Shaping a nanobody against a bacterial oxidoreductase

Arginine poses two problems for a binder at once: its charged tip calls for polar partners, while its flat face and long stem offer surface for packing. The site considered here, on an oxidoreductase from a Gammaproteobacteria bacterium, spreads several arginines across helices and loops, alongside a glutamate and exposed glycine backbone. All the structures and binding outcomes that follow are computed, and none has been measured.

The target sequence, which may be a single domain of the enzyme: MRLITTVNGYPERQEIDSIWSGYDEPLRLDDEAPRSKAASSLQIEADALPDAFQPHLETTRLILLHLPVFTDGRPYSLAAMLRQHYRYGGEIRIFGDVRAAQLDHLHRCGINSFVLKEDQDAASALDQIGYFSKWYQPNISA

The starting nanobody: DVQLQASGGGSVQAGGSLRLSCVASQNLNSTVERGWYRQVPGSQRERVALIYLDETEYAGSVEGRFTISRDNAKNSIYLQMNNLKPEDSAVYYCRAFLWNEYWGQGTQVTVSS

Predicted structure:
């Protein structure tokens, strides 16, 4: 699997063997498991409700968002809610039907980690993110 | 839309101490990376200290002398600066990194020999 990230303020590419690479196996909120335990990694589906994920936002290092089909707008809305309303500062990683052409829009919604669909061109995906990564450079002029 | 306000700068003699504060206009929890940077005229802004969750990182030049801390109830971070040296004289800026960055206005620190 190919991972593209901007978590360090510039685009990086790596080969990974799991969608949670670099973290612990995630708690899945759509399972019947208890929700009282704080999790360091969290996986949420496109239809997740705030009551289910809100208790984990203070401690979670990784949130995995599932994109079932590239035209589904719900994961975009979830990412925006996590950043703008909840001010979640951890890594938001998207997986599923993640296509190179969508990376710019996904990134503008607050997603900073992308597991590409297997048929996607990683070089094209890097170009999309690399073009915009210069906007993360510190503005040090007064 | 996050605004950061830095304060606590001033003039001290070498060996003295200062404590900088940076308050955010909104709740920022421990998953938002916060930090302090400094800049002297004619140089690039350099990283001084970072805090993320319960983890901290320092520039080698300040390690052991400076301590970053966070108070989430006050939406604030702090930089305790001890054993100050003339080389520490700079404008100090606070930063919050959500997935984009936010900067405070600088606060001047001047250390005289």
């Amino acid at each position: 699997m190919r991972l593209i990230t901007t978590v360090n303020g510039y685009p990086e590419r790596q080969e990974i063997d799991s969608i949670w690479s670099g973290y612990d196996e995630p708690l899945r909120l759509d399972d019947e498991a208890p929700r009282s335990k704080a999790a360091s990694s969290l996986q949420i589906e496109a239809d997740a409700l705030p009551d289910a994920f809100q208790p984990h936002l203070e401690t979670t290092r990784l949130i995995l968002l599932h994109l079932p089909v590239f035209t589904d707008g719900r994961p975009y809305s979830l990412a925006a809610m996590l950043r703008q309303h909840y001010r979640y500062g951890g890594e938001i990683r998207i997986f599923g039907d993640v296509r190179a052409a969508q990376l710019d829009h996904l990134h503008r919604c607050g997603i900073n980690s992308f597991v590409l669909k297997e048929d996607q061109d990683a070089a094209s995906a890097l170009d999309q993110i690399g073009y915009f990564s210069k906007w993360y450079q510190p503005n040090i002029s007064a | 839309d996050v605004q950061l306000q830095a304060s606590g700068g001033g003039s001290v003699q070498a060996g003295g101490s200062l404590r900088l504060s940076c308050v955010a206009s909104q709740n920022l929890n421990s998953t938002v990376e916060r930090g302090w940077y400094r800049q002297v005229p004619g140089s690039q802004r350099e990283r001084v200290a970072l805090i993320y969750l319960d983890e901290t990182e320092y520039a080698g030049s300040v390690e052991g002398r400076f301590t970053i801390s966070r108070d989430n109830a006050k939406n604030s971070i702090y930089l305790q600066m001890n054993n100050l040296k003339p080389e520490d004289s700079a404008v100090y800026y606070c930063r919050a990194f959500l997935w984009n960055e936010y900067w405070g206005q600088g606060t001047q620190v001047t250390v005289s020999s």

Numbering is sequential along each chain and follows no antibody scheme. At the outset, the binder's CDR1 loop lies against target Glu58 and the stretch from Arg87 to Gly90, while CDR2 meets Arg61. CDR3 reaches target Arg83, Arg87, His107, Gly110 and Tyr136. Each variant is built from and compared with the best design so far, the incumbent.

The first variant is Q26E/L28D/N29Y, in CDR1. Binder Gln26 hydrogen-bonds to target Arg87, Leu28 has no steady partner, and Asn29 rests against target Glu58. The modelled interaction gets much weaker, and no reliable binding geometry emerges. Two new acids in a loop that approaches Glu58 may be unfavorable, but their effect cannot be separated from that of the bulky tyrosine.

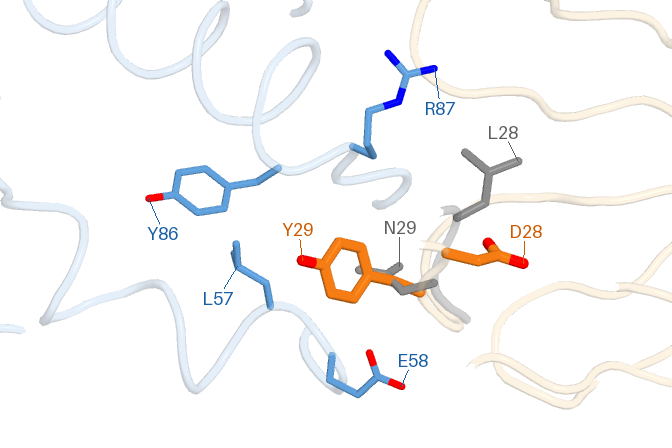
N29Y and L28D near target Leu57, Glu58 and Arg87, with old side chains in gray, new ones in orange and target residues in blue. Dashes in these pictures mark polar contacts in a single prediction; only those that persist from model to model count as bonds in the text.

S30F/T31L/W99D spans CDR1 and CDR3. Binder Ser30 grazes target Glu58, while Thr31 contacts Glu58 and Tyr88 and hydrogen-bonds to the backbone of Gly89 and Gly90. Binder Trp99 lies against target Arg83 and Gly110 and bonds to the His107 backbone. These mutations are expected to reduce affinity sharply. The binder's placement becomes uncertain, plausibly because it loses both a hydrogen-bonding hydroxyl and a broad aromatic surface.

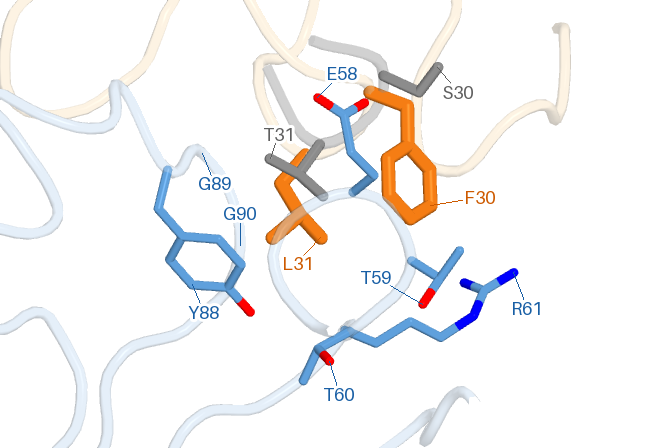
T31L and S30F, laid onto the earlier design's pose, near target Glu58, Tyr88 and Gly89.

In S30N/Y52W/E101Y, each loop takes a mutation. Binder Ser30 brushes target Glu58, Tyr52 in CDR2 just reaches Arg61 and Gly90, and Glu101 in CDR3 sits against Tyr136. The result is a weaker modelled interaction, without a dependable pose. All three replacements are larger, so crowding is one possible cause.

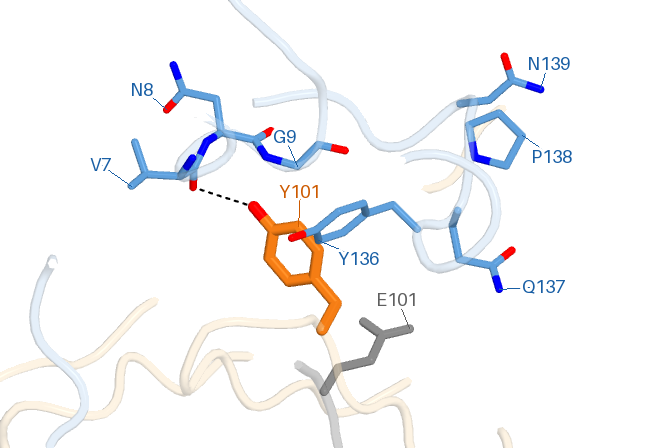
E101Y with target Val7 to Gly9 and Tyr136 to Asn139.

Next comes L53I/E55D/Y102G. In CDR2, Leu53 leans on target Arg61 and Glu55 forms a salt bridge with it, while Tyr102 in CDR3 makes no lasting contact. Predicted affinity drops steeply, and the model cannot settle on an arrangement. The shorter aspartate might struggle to reach Arg61, or glycine might loosen CDR3.

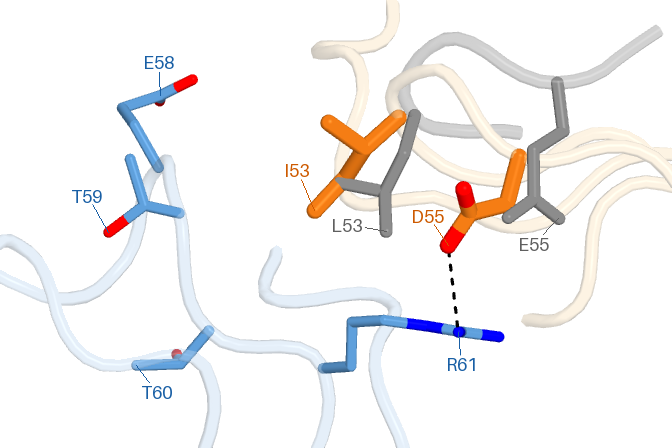
L53I and E55D beside the target loop from Glu58 to Arg61.

L53F/L98V/E101K alters binder Leu53, Leu98 and Glu101, which touch target Arg61, Arg87 and Tyr136, respectively. The combination is expected to reduce affinity. Its new contacts are unclear, although turning an acid into a lysine could be costly near an arginine-bearing surface.

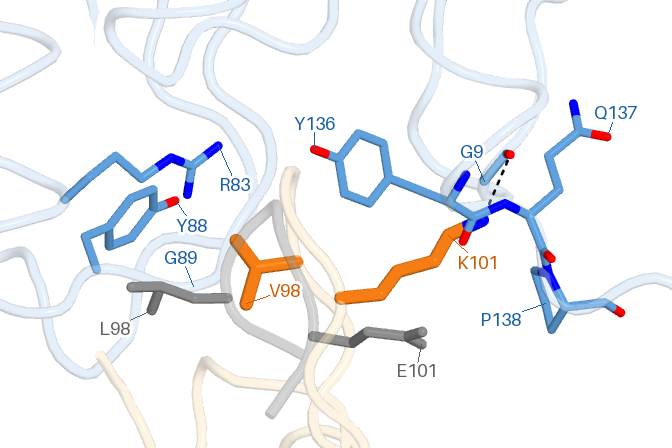
E101K and L98V with target Arg83, Tyr88 and Tyr136.

Y52F removes only the hydroxyl from the CDR2 tyrosine that skims target Arg61 and Gly90. The modelled interaction weakens, and the pose is no longer well defined. Such light contacts offer no clear explanation.

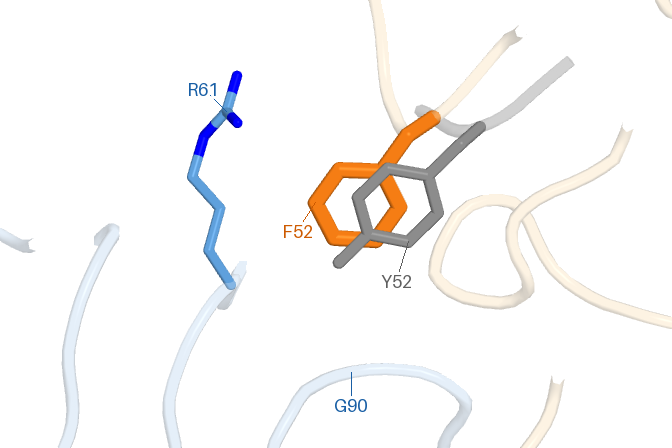
Y52F beside target Arg61 and Gly90.

F97Y adds a hydroxyl to the CDR3 phenylalanine resting on target Tyr136. This is expected to enhance affinity, and the variant becomes the incumbent. The binder shifts, with Tyr97 lying against target Val7 and hydrogen-bonding to the backbone of Thr6 and Val7. The likely benefit is that tyrosine keeps the ring while satisfying exposed peptide groups, which a phenylalanine side chain cannot do.

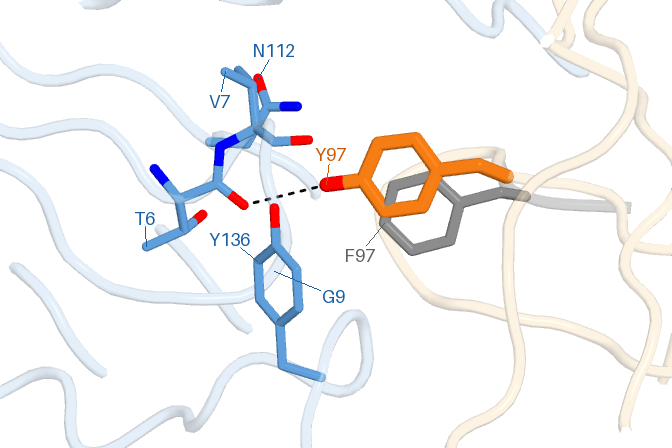
F97Y with target Thr6, Val7 and Tyr136.

L98Y changes the neighboring CDR3 residue, a leucine that contacts target Arg87 and hydrogen-bonds through its own backbone to Arg83. Here the modelled interaction gets weaker. No trustworthy geometry results, and it may be that the larger ring fits poorly with the loops as they stand.

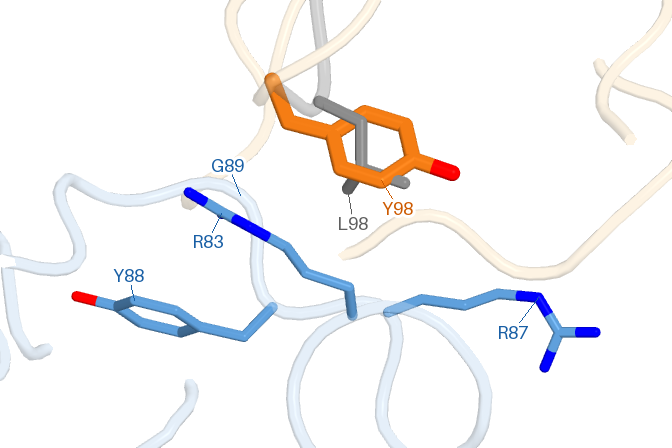
L98Y near target Arg83, Arg87 and Tyr88.

N29I replaces the CDR1 asparagine that lies against target Glu58. A large reduction in affinity is expected, and the binder has no clear placement. Putting a branched hydrocarbon where an amide meets an acid may cost more than it returns in this setting.

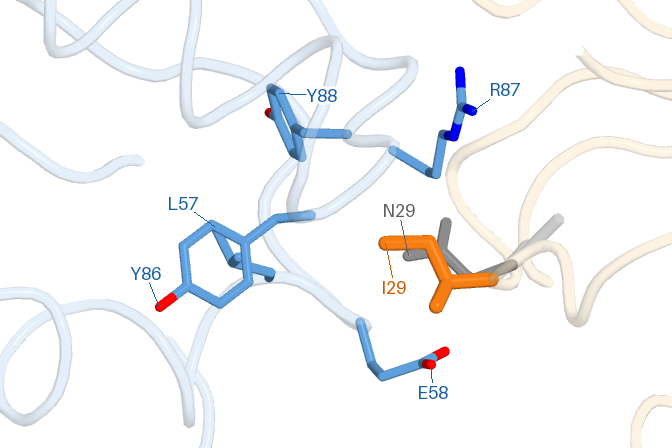
N29I near target Leu57, Glu58 and Arg87.

N29I/Y52F/L98Y brings together mutations in all three loops. In the incumbent, Asn29 touches target Glu58, Tyr52 rests on Arg61, and Leu98 meets Arg87 and Arg83. The modelled interaction gets stronger, and all three mutations are carried forward, even though each was unfavorable when tried singly.

The binder settles into a different position. Its Ile29 reaches target Leu57 as well as Glu58, Phe52 lies over Gly90, and both Tyr98 and Val32 contact Arg87, though the backbone bond to Arg83 is gone. Binder Thr31 exchanges its earlier Gly89 contacts for a backbone-to-backbone bond there and a hydrogen bond to the Leu57 backbone. The mutations probably support a shared arrangement that none secures alone, so a side chain's value can depend on changes in other loops.

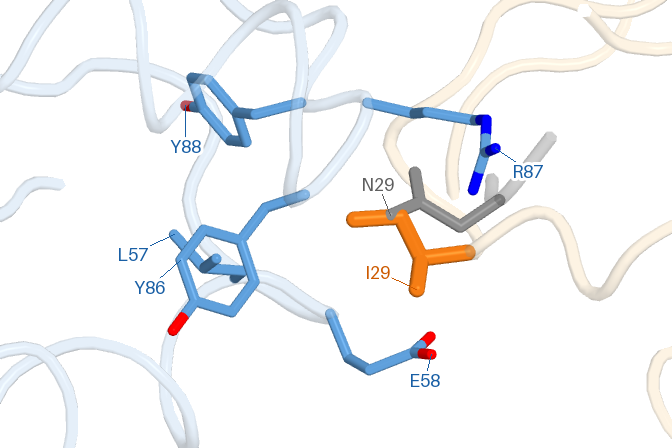
N29I within the triple variant, with target Leu57, Glu58 and Arg87.

F52D puts an acid in place of the CDR2 ring covering target Gly90. It is expected to reduce affinity greatly, and leaves the pose unresolved. Although target Arg61 is close, a small carboxylate seems a poor substitute for a broad packing surface.

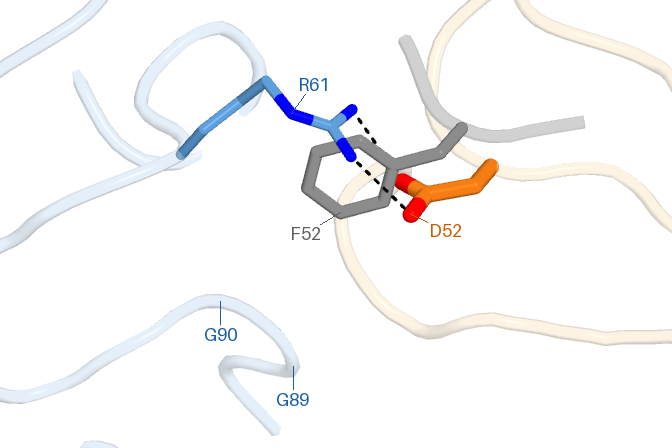
F52D with target Arg61, Gly89 and Gly90.

L53V shortens the CDR2 leucine that touches target Thr59 and Arg61. The modelled interaction strengthens, making this the new incumbent. Val53 keeps the Arg61 contact, and binder Thr31 now reaches Thr59. A smaller hydrophobic side chain may let CDR1 sit more closely against this target loop.

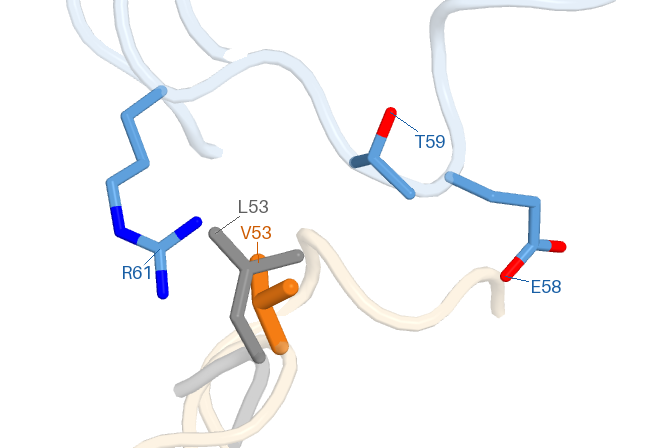
L53V beside target Glu58, Thr59 and Arg61.

I29P/Y97K/Y98F involves CDR1 and CDR3. Binder Ile29 contacts target Leu57 and Glu58, and Tyr98 lies on Arg87, while Tyr97 by now has no steady partner. Affinity is expected to fall markedly. In a shifted pose, Pro29 meets Arg87 instead, Phe98 stays on that arginine, and Lys97 finds no lasting contact. Binder Val32 leaves Arg87, although Thr31 gains a backbone bond to target Gly90. Proline may reshape CDR1, but the added positive charge or missing hydroxyls could also matter.

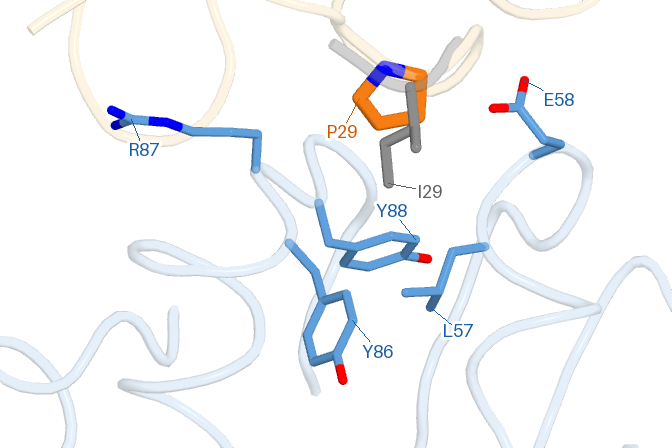
I29P with target Leu57, Glu58 and Arg87.

W99Y exchanges aromatic rings in CDR3, where tryptophan spans target Arg83, His107, Gly110 and Asn112. The modelled interaction becomes far weaker. Tyr99 keeps Arg83 and Asn112 and picks up Ile140, but loses His107 and Gly110, and the binder moves so that its Val32 parts from target Arg87. The larger indole apparently fills this patch in a way that a single ring cannot.

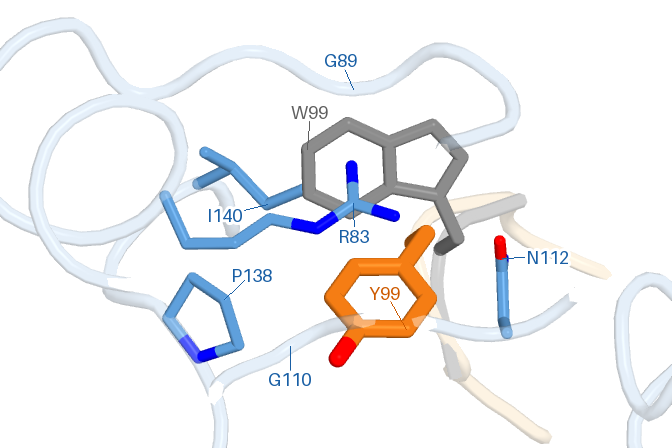
W99Y, with the old binder laid onto the new pose, near target Arg83, Gly110, Asn112 and Ile140.

L28G removes a CDR1 side chain that only grazes target Arg87. Predicted affinity is greatly reduced, with no convincing pose. That faint contact does not account for the loss. Leucine may instead support the loop's shape, which flexible glycine would hold less well.

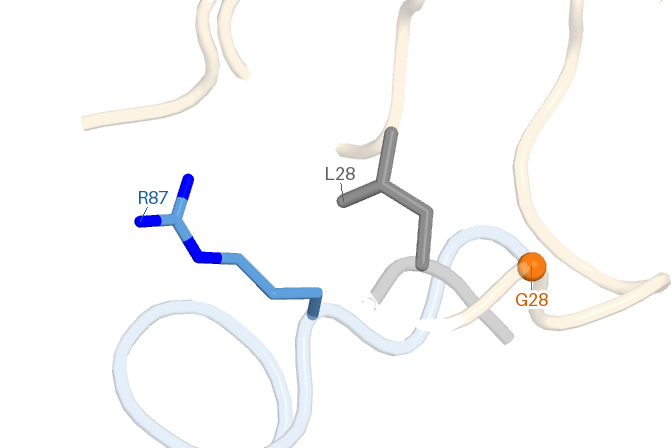
L28G beside target Arg87.

T31S/L50V/F52T trims side chains in CDR1 and CDR2. Binder Thr31 nestles among target Glu58, Thr59 and Tyr88 and bonds to the backbone of Leu57 and Gly89. Binder Leu50 has no regular partner, and Phe52 now rests on target Arg61. The modelled interaction is much weaker and its geometry uncertain. Serine retains a hydroxyl, so lost packing from the threonine methyl or the phenyl ring is a plausible cause, though neither is tested separately.

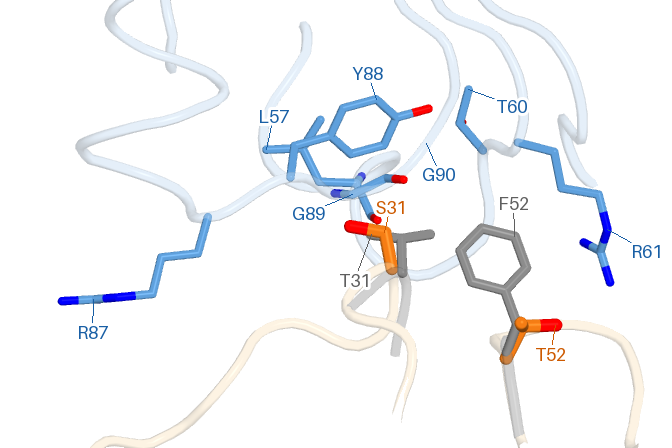
T31S and F52T, laid onto the earlier design's pose, near target Leu57, Arg61, Tyr88 and Gly89.

Q26R/D54N/Y98S changes residues facing the arginines. Binder Gln26 hydrogen-bonds to target Arg87, Tyr98 lies against it, and Asp54 in CDR2 forms a salt bridge with Arg61. This variant is expected to reduce affinity. Arg26 brings a positive charge close to Arg87, and Asn54 offers Arg61 only a hydrogen bond. Ser98 still touches Arg87, and binder Phe52 gains contact with target Gly89. Poorer charge pairing is a likely contributor, perhaps along with the lost ring.

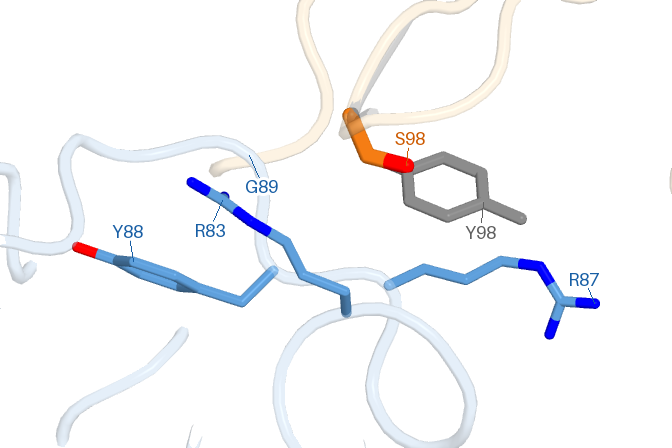
Y98S near target Arg83, Arg87 and Tyr88.

E101L replaces a CDR3 glutamate that no longer has a consistent target contact. The modelled interaction gets weaker. Leu101 touches target Asn139 and bonds to it through its own backbone, and binder Thr31 gains a backbone bond to Gly90, but the pose moves and Val32 loses Arg87. The new contacts may not repay that displacement or the loss of negative charge.

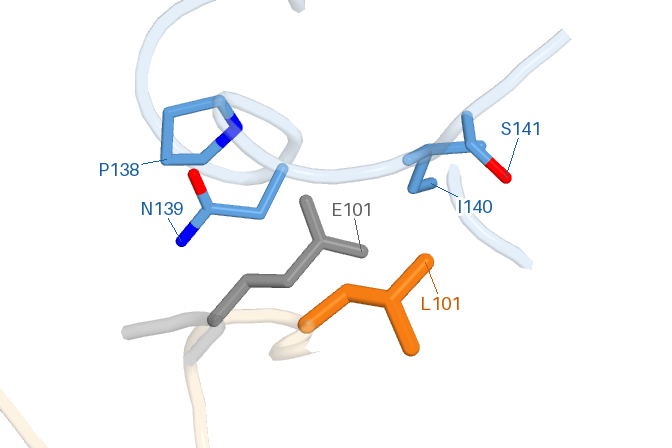
E101L with target Pro138, Asn139, Ile140 and Ser141.

The best design overall carries N29I/Y52F/L53V/F97Y/L98Y. Its interface is predicted with confidence, and its modelled interaction is far stronger than that of the starting nanobody.

Its sequence: DVQLQASGGGSVQAGGSLRLSCVASQNLISTVERGWYRQVPGSQRERVALIFVDETEYAGSVEGRFTISRDNAKNSIYLQMNNLKPEDSAVYYCRAYYWNEYWGQGTQVTVSS

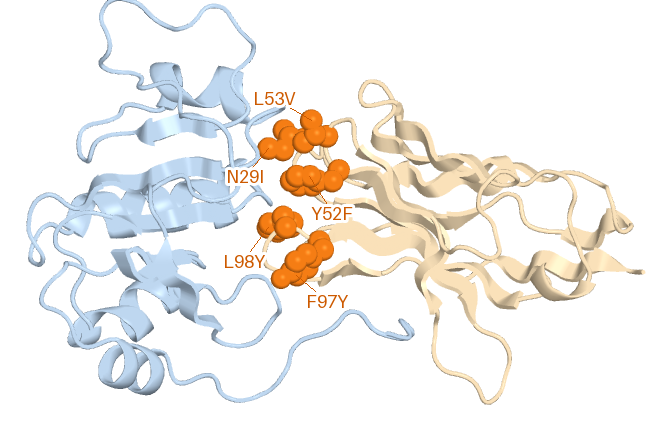
The whole final complex, with the target in pale blue, the binder in pale orange and the side chains that differ from the start as orange spheres.

The predictions favor a binder that gives the target's arginines both polar partners and surfaces to lie against. Target Arg61 takes acids at binder positions 54 and 55, an aromatic ring at 52 and a compact valine at 53. Target Arg87 pairs with the binder's framework Asp1 and with Gln26, while Val32 and Tyr98 supply packing. Binder Trp99 covers the patch from target Arg83 to Asn112, and Thr31 provides a snug fit and hydrogen bonds to exposed target backbone. Binder Ile29, which reaches target Leu57, is favored in combination with Phe52 and Tyr98. Tyr97 helps when introduced, though it has no steady contact in the final complex.

The same predictions argue against shrinking the rings at binder positions 52 and 99, and against glycine at 28. Less directly, because the evidence comes from combined mutations, they disfavor proline at 29, replacing Thr31, and adding positive charge or removing acids near the target's arginines.